User: What chemical problem does this site on 4-hydroxybenzoyl-CoA thioesterase pose for a minibinder?

Model: It offers an exposed strand edge, whose backbone needs hydrogen-bond partners, beside a helical surface that mixes greasy and charged side chains. A binder has to satisfy the backbone and cover the nonpolar parts without stranding charges away from water. All structures and outcomes here are computed, and none has been tested experimentally.

User: These are the sequences.

Target: MARSDFKFSVTKRVRYAEIDAQAVVFNSRYLEYFDIGITEYWRAAGVYERWSALESPEFHVARAEVDYKAPILLDEEIDICVRCSRVGRSSMTFLFELHGAGRDDLRASGLEVSVHVEEARGATAPVPDAFVNLFEAFEGRSLRA

Starting binder: MFKFKERDDDGKVVSVEEEELDDDGDLVVYVFFRNENNDEVVIAVFRFNKDSFPDERIEETIEYAARNVKRFLR

Structure prediction before any mutation:
């Protein structure tokens, strides 16, 4: 996986609330950075144009992986790179890289497997075709195996 | 080797087990959820560059994940 594989990123600056006493970002914040990135990625793909945020298909994270390569420091700008790599029956896999902004400067990589649910918090359901179509159009390729 | 167990409000057990070094010398930590059938389901995998991340930061990450496991379920 390389930075050039990602069409999408969002840049954010690290704030005091995100760091410990040594001015190093708490490792737990990396997962929150993934959440920031995936939200803006969904927006860029058109999810919130197709549905309001309260009416979009509901997904829950079933699995997360983080590869902590290097620390992130106070006042740095980082690029949160996101892409959808695969769609299963009821799941989608999103890949992430965190870089120092504008550089090939890997600080972390990871993934989240998100599962579509219907009927309030209990039943998995197939990912809607309309949802998949947005990400296939954004990525310019088929995501179903 | 970290071992950590926490029971959520519903009585479900979250555990952190199994530390190993990969070919690059990175520490790999698995976070498990034990389902109703007593099967272990891996819900998170953390890999740390040991030269860049001291043990106390690794422990903090593991404890955070264990306390917040419901963000990763359903």

How do they meet?

Model: The binder's fourth strand pairs with the target's edge, with binder I43, V45, R47 and N49 making backbone hydrogen bonds to target A64, V66 and Y68. Binder F46, F48 and F53 gather around target Y68, and the binder's helix lies across target N27, S28 and L31.

User: What happens with A44L in that strand and Y64H in the helix?

Model: The mutant scores level with the start, which remains the best design so far. Leucine rests against target A64, which alanine only grazes, and histidine keeps tyrosine's contact with target S28. Binder I43 gains a backbone bond to target A62 while binder N49 loses hold of target K69, so gains and losses may cancel.

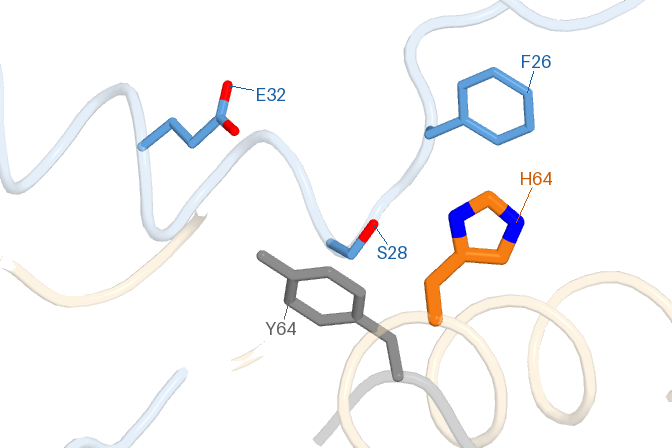
Binder Y64H near target F26, S28 and E32, with the old side chain gray, the new one orange and target residues blue. These views use one predicted model apiece and draw its polar contacts as dashes; the description keeps to bonds found in a majority of the models.

User: How about D26E in a loop, with F48W in the strand?

Model: The pair is predicted to be tolerated, with no gain, and is not kept. Glutamate preserves the salt bridge to target K69 and escapes the like charge of target D67. Tryptophan stays against target Y68 and adds a hydrogen bond to target N27. However, binder T61 loses its own bond to N27, which suggests an exchange of partners.

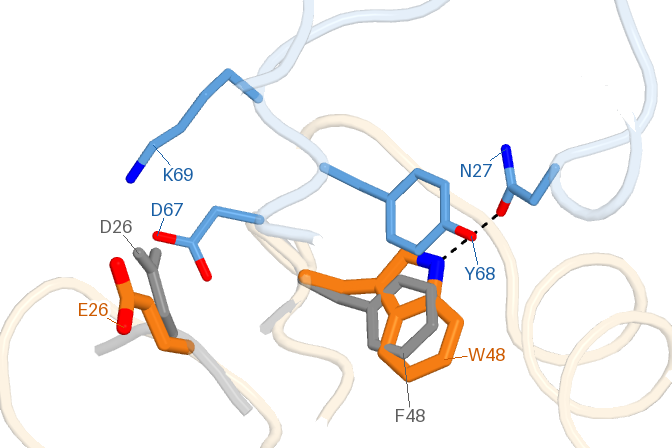
Binder F48W and D26E with target N27, D67, Y68 and K69.

User: And V45E with R47M, both in the strand?

Model: This mutant is less likely to bind, by the model, and is dropped. It has no reliable placement on the target, so its contacts cannot be read. The original valine and arginine lie against target E65 and D67. Adding a negative charge and removing a positive one beside these acids plausibly causes repulsion.

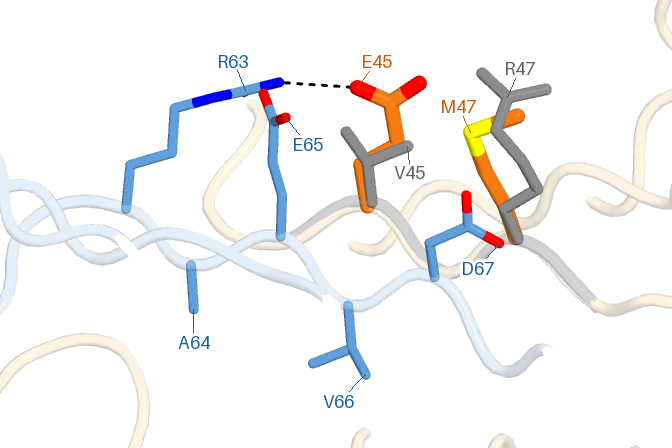
Binder V45E and R47M with the target strand from R63 to D67.

User: What do the loop substitutions F53Y and R74Q do?

Model: The calculation has no preference between this mutant and the start, which stays. Tyrosine retains the contacts with target N27, Y68, A70 and P71, lets go of K69 and hydrogen-bonds to the backbone of A70. Glutamine keeps arginine's bond to target H60, as expected for a bond made by the binder's backbone.

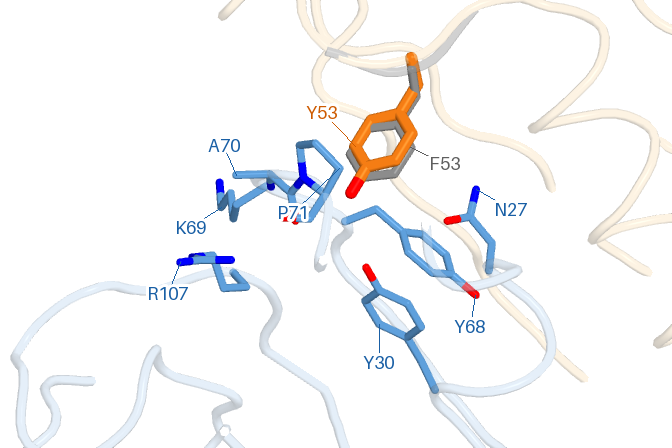
Binder F53Y among target N27, Y68, K69, A70 and P71.

User: What about V45S with Y64I?

Model: It scores below the start and is set aside. Serine keeps the backbone bonds to target A64 and V66 but loses valine's contact with E65, while isoleucine still meets target S28. Binder D26 also loses its salt bridge to target K69. Serine favors strands less than valine does, which may contribute, though neither substitution is isolated.

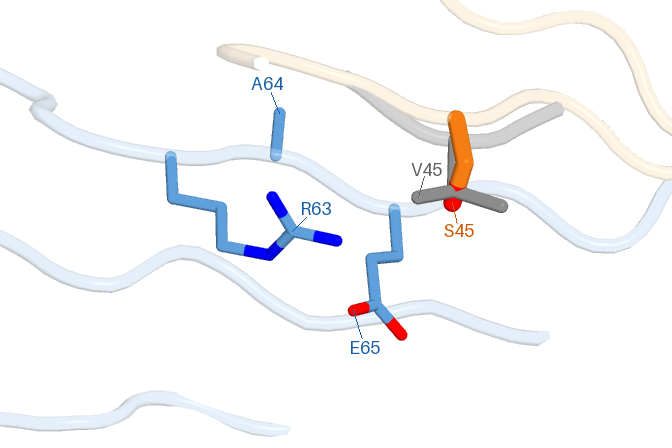
Binder V45S beside target R63, A64 and E65.

User: How does A65F in the helix fare?

Model: It scores far above the start and becomes the best design so far. Alanine has no consistent contact with the target, whereas phenylalanine reaches target L31, joining binder F46 and F72 there. The binder's tail also settles, with L73 against target V61 and R74 pairing with that residue's backbone. As the only substitution, A65F earns the credit, probably by filling a hydrophobic gap.

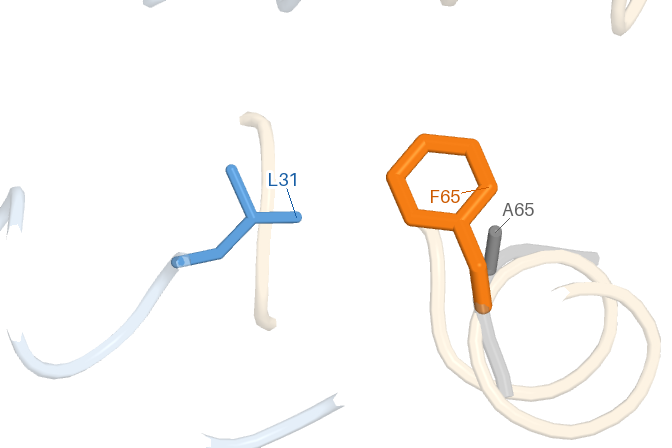
Binder A65F and target L31.

User: With F65 in place, what does A44L do alone?

Model: It is predicted to be severely damaging and is discarded. Leucine again meets target A64, and binder I43 gains contacts with target A62 and R63. Binder F65 now also touches target S28, while binder T61 leaves target Y68. The substitution is tolerated alongside Y64H in the starting design, so its cost seems to depend on context, perhaps because leucine disturbs a fit that includes F65.

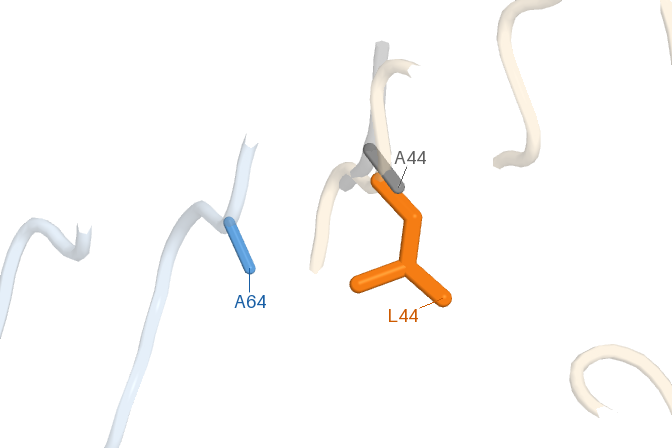
Binder A44L and target A64.

User: What comes of Y64R with R74E?

Model: The calculation disfavors this mutant, so it is not kept. Arginine at 64 touches target F26 as well as S28. In the best design so far, binder R74 forms a salt bridge with target D35 and a backbone bond with V61; glutamate loses both and merely brushes target R121. Binder F72 and L73 also leave target L31 and V61. Repulsion from D35 may be displacing the tail.

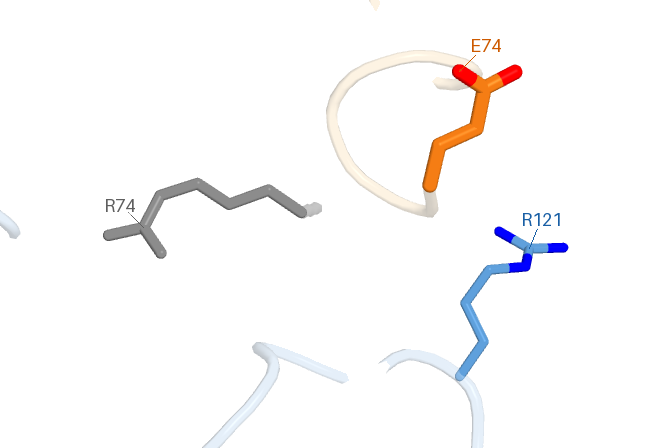
Binder R74E and target R121, with the old binder laid onto the new pose.

User: And R71F in the helix, with R74P?

Model: By the model, this mutant is less likely to bind than the best design so far, and it is dropped. Binder R71 forms a salt bridge with target E32, although it sits near the positive R29. Neither phenylalanine nor proline finds a lasting partner, and binder L73 slips off target V61. Proline lacks both a charge and a backbone NH, which could explain the loosened tail.

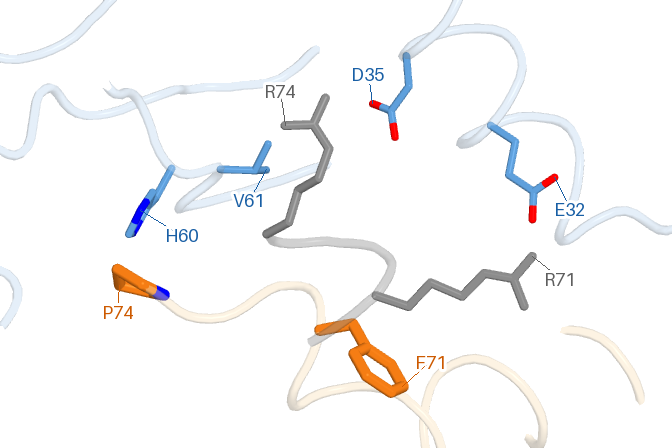
Binder R71F and R74P with target E32, D35, H60 and V61.

User: What if the tail takes L73M and R74Y?

Model: That mutant scores about even with the best design so far and does not replace it. Methionine extends leucine's contact with target V61 to A62 and R63. Tyrosine gives up arginine's bonds to target D35 and V61 and only skims H60. The broader contact may offset that loss, and R74 appears replaceable in this setting.

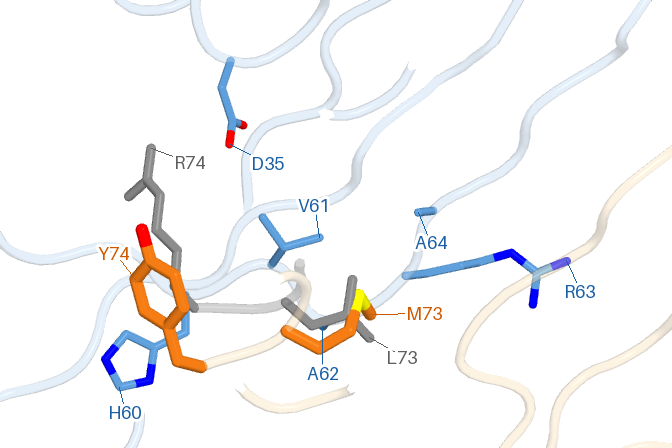
Binder L73M and R74Y with target D35 and H60 through A64.

User: How do V45I and L73F compare?

Model: Together they score below the best design so far and are left behind. Isoleucine reproduces valine's contacts. Phenylalanine spreads from target V61 to A64, but binder R74 loses its bonds to target D35 and V61. The rigid ring may pull the tail out of position, although a cost from isoleucine cannot be excluded.

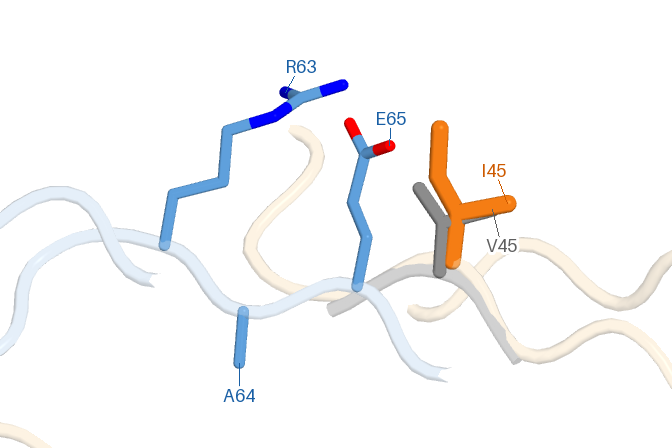
Binder V45I beside target R63, A64 and E65.

User: What about V42S, earlier in the strand?

Model: It is predicted to be tolerated but brings no advantage, so valine stays. Serine hydrogen-bonds to target R63, which valine hardly reaches, and binder L73 also gains contact with R63. A bond to a surface arginine competes with water, so it may add little.

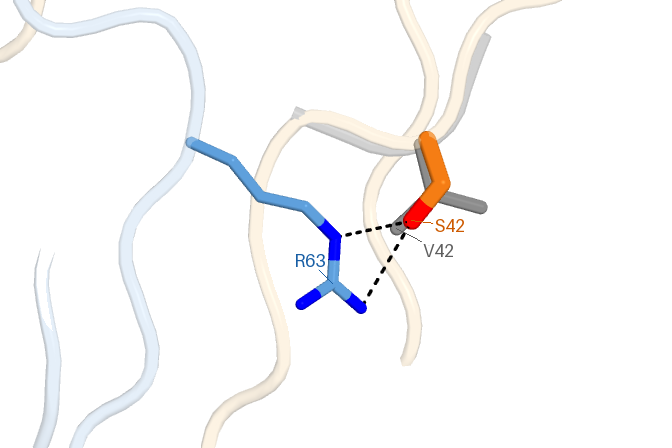
Binder V42S and target R63.

User: And N49K in the loop, with E60R in the helix?

Model: The mutant is about as likely to bind, by the model, and is not adopted. Lysine keeps the backbone bond to target Y68 and the contact with K69, but loses asparagine's bond to the K69 backbone. Arginine leans on target F26, which glutamate scarcely meets. Binder D26 loses its salt bridge to K69, suggesting that this link is dispensable here.

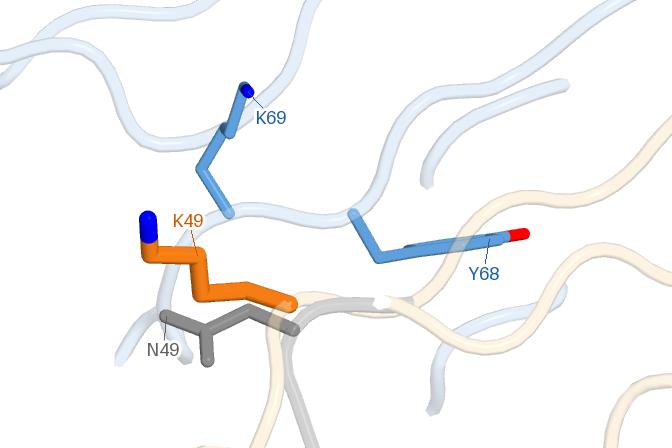
Binder N49K with target Y68 and K69.

User: What is the result of I43T with R71L?

Model: The calculation strongly disfavors it, and it is rejected. Threonine keeps the backbone bond to target A64 and adds one to A62. Leucine forfeits arginine's salt bridge to target E32 with nothing in return, and binder R74 loses its backbone bond to target V61. These losses may contribute, but the contacts do not fully explain so large a drop.

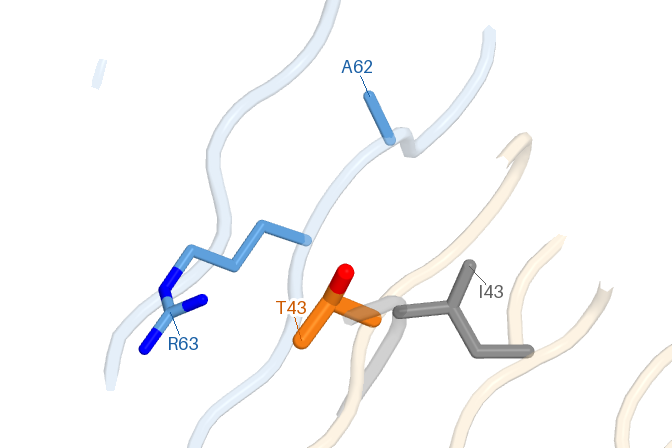
Binder I43T near target A62 and R63.

User: How about E40R in the strand, with R71Y?

Model: The pair is predicted to be advantageous, and this mutant becomes the best design so far. Tyrosine lies against target E32 and hydrogen-bonds to it, without arginine's like charge near target R29. Binder L73 adds a backbone bond to target H60. Phenylalanine and leucine at 71 fail to engage E32, which suggests that the hydroxyl matters. Neither residue at 40 holds a contact with the target, but E40R could act through overall charge or the fold, so the credit cannot be divided.

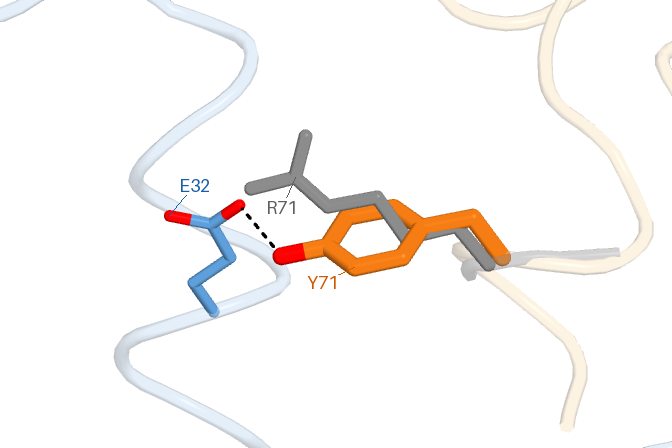
Binder R71Y and target E32.

User: On that design, what do A44L and F53Y do?

Model: The mutant scores far below the best design so far, and both substitutions are dropped. Leucine meets target A64, and binder F65 again picks up target S28. Tyrosine bonds to the backbone of target A70 but loses N27, K69 and P71, while binder D26 and N49 lose their bonds to K69. A44L is the likelier cause, since it is damaging alone once F65 is present, though F53Y may add to the cost.

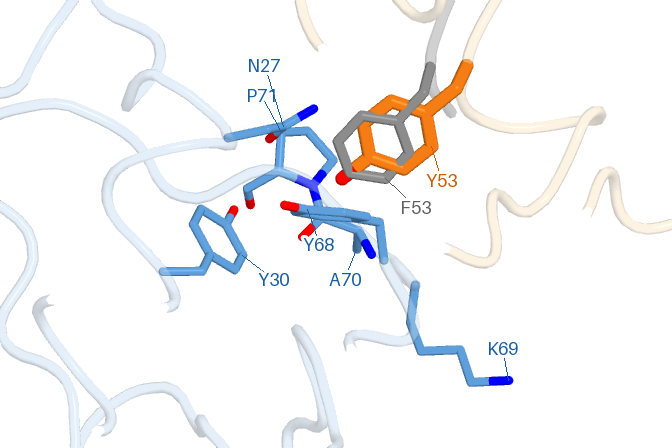
Binder F53Y among target N27, Y68, K69, A70 and P71.

User: Which design comes out best overall?

Model: The one carrying E40R, A65F and R71Y. It scores far above the start, and its interface is predicted with confidence.

Final binder: MFKFKERDDDGKVVSVEEEELDDDGDLVVYVFFRNENNDRVVIAVFRFNKDSFPDERIEETIEYFARNVKYFLR

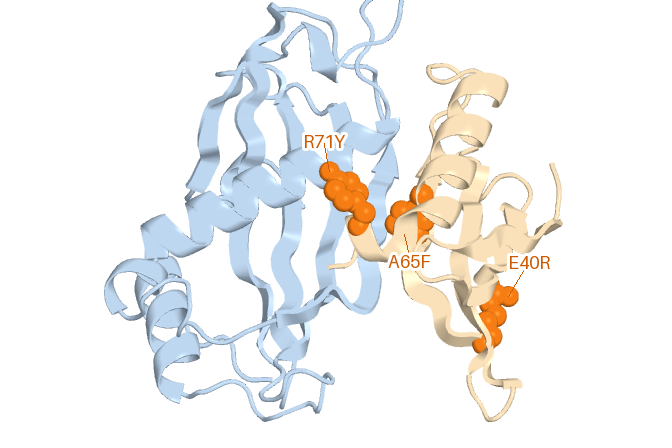
The final complex, with the target pale blue, the binder pale orange and the side chains changed from the start as orange spheres.

User: So what does this target want from a binder?

Model: The predictions favor a strand paired with target A64, V66 and Y68, supported by aromatic side chains at binder 46, 48 and 53 around Y68. The clearest gain comes from a large hydrophobic group, phenylalanine, at binder 65, covering target L31 with F46 and F72. They also favor keeping valine at 45 and arginine at 47 beside the acidic E65 and D67, and a hydrogen-bond donor such as tyrosine at 71 for target E32. In the tail, leucine or methionine at 73 suits target V61, and arginine at 74 suits D35 without being essential.

The predictions argue against leucine at 44 once F65 is present. More tentatively, since the evidence comes from paired substitutions, they disfavor acids at 45 or 74, serine at 45, threonine at 43, purely nonpolar side chains at 71, phenylalanine at 73 and proline at 74. Extra hydrogen bonds at the rim bring no predicted benefit by themselves.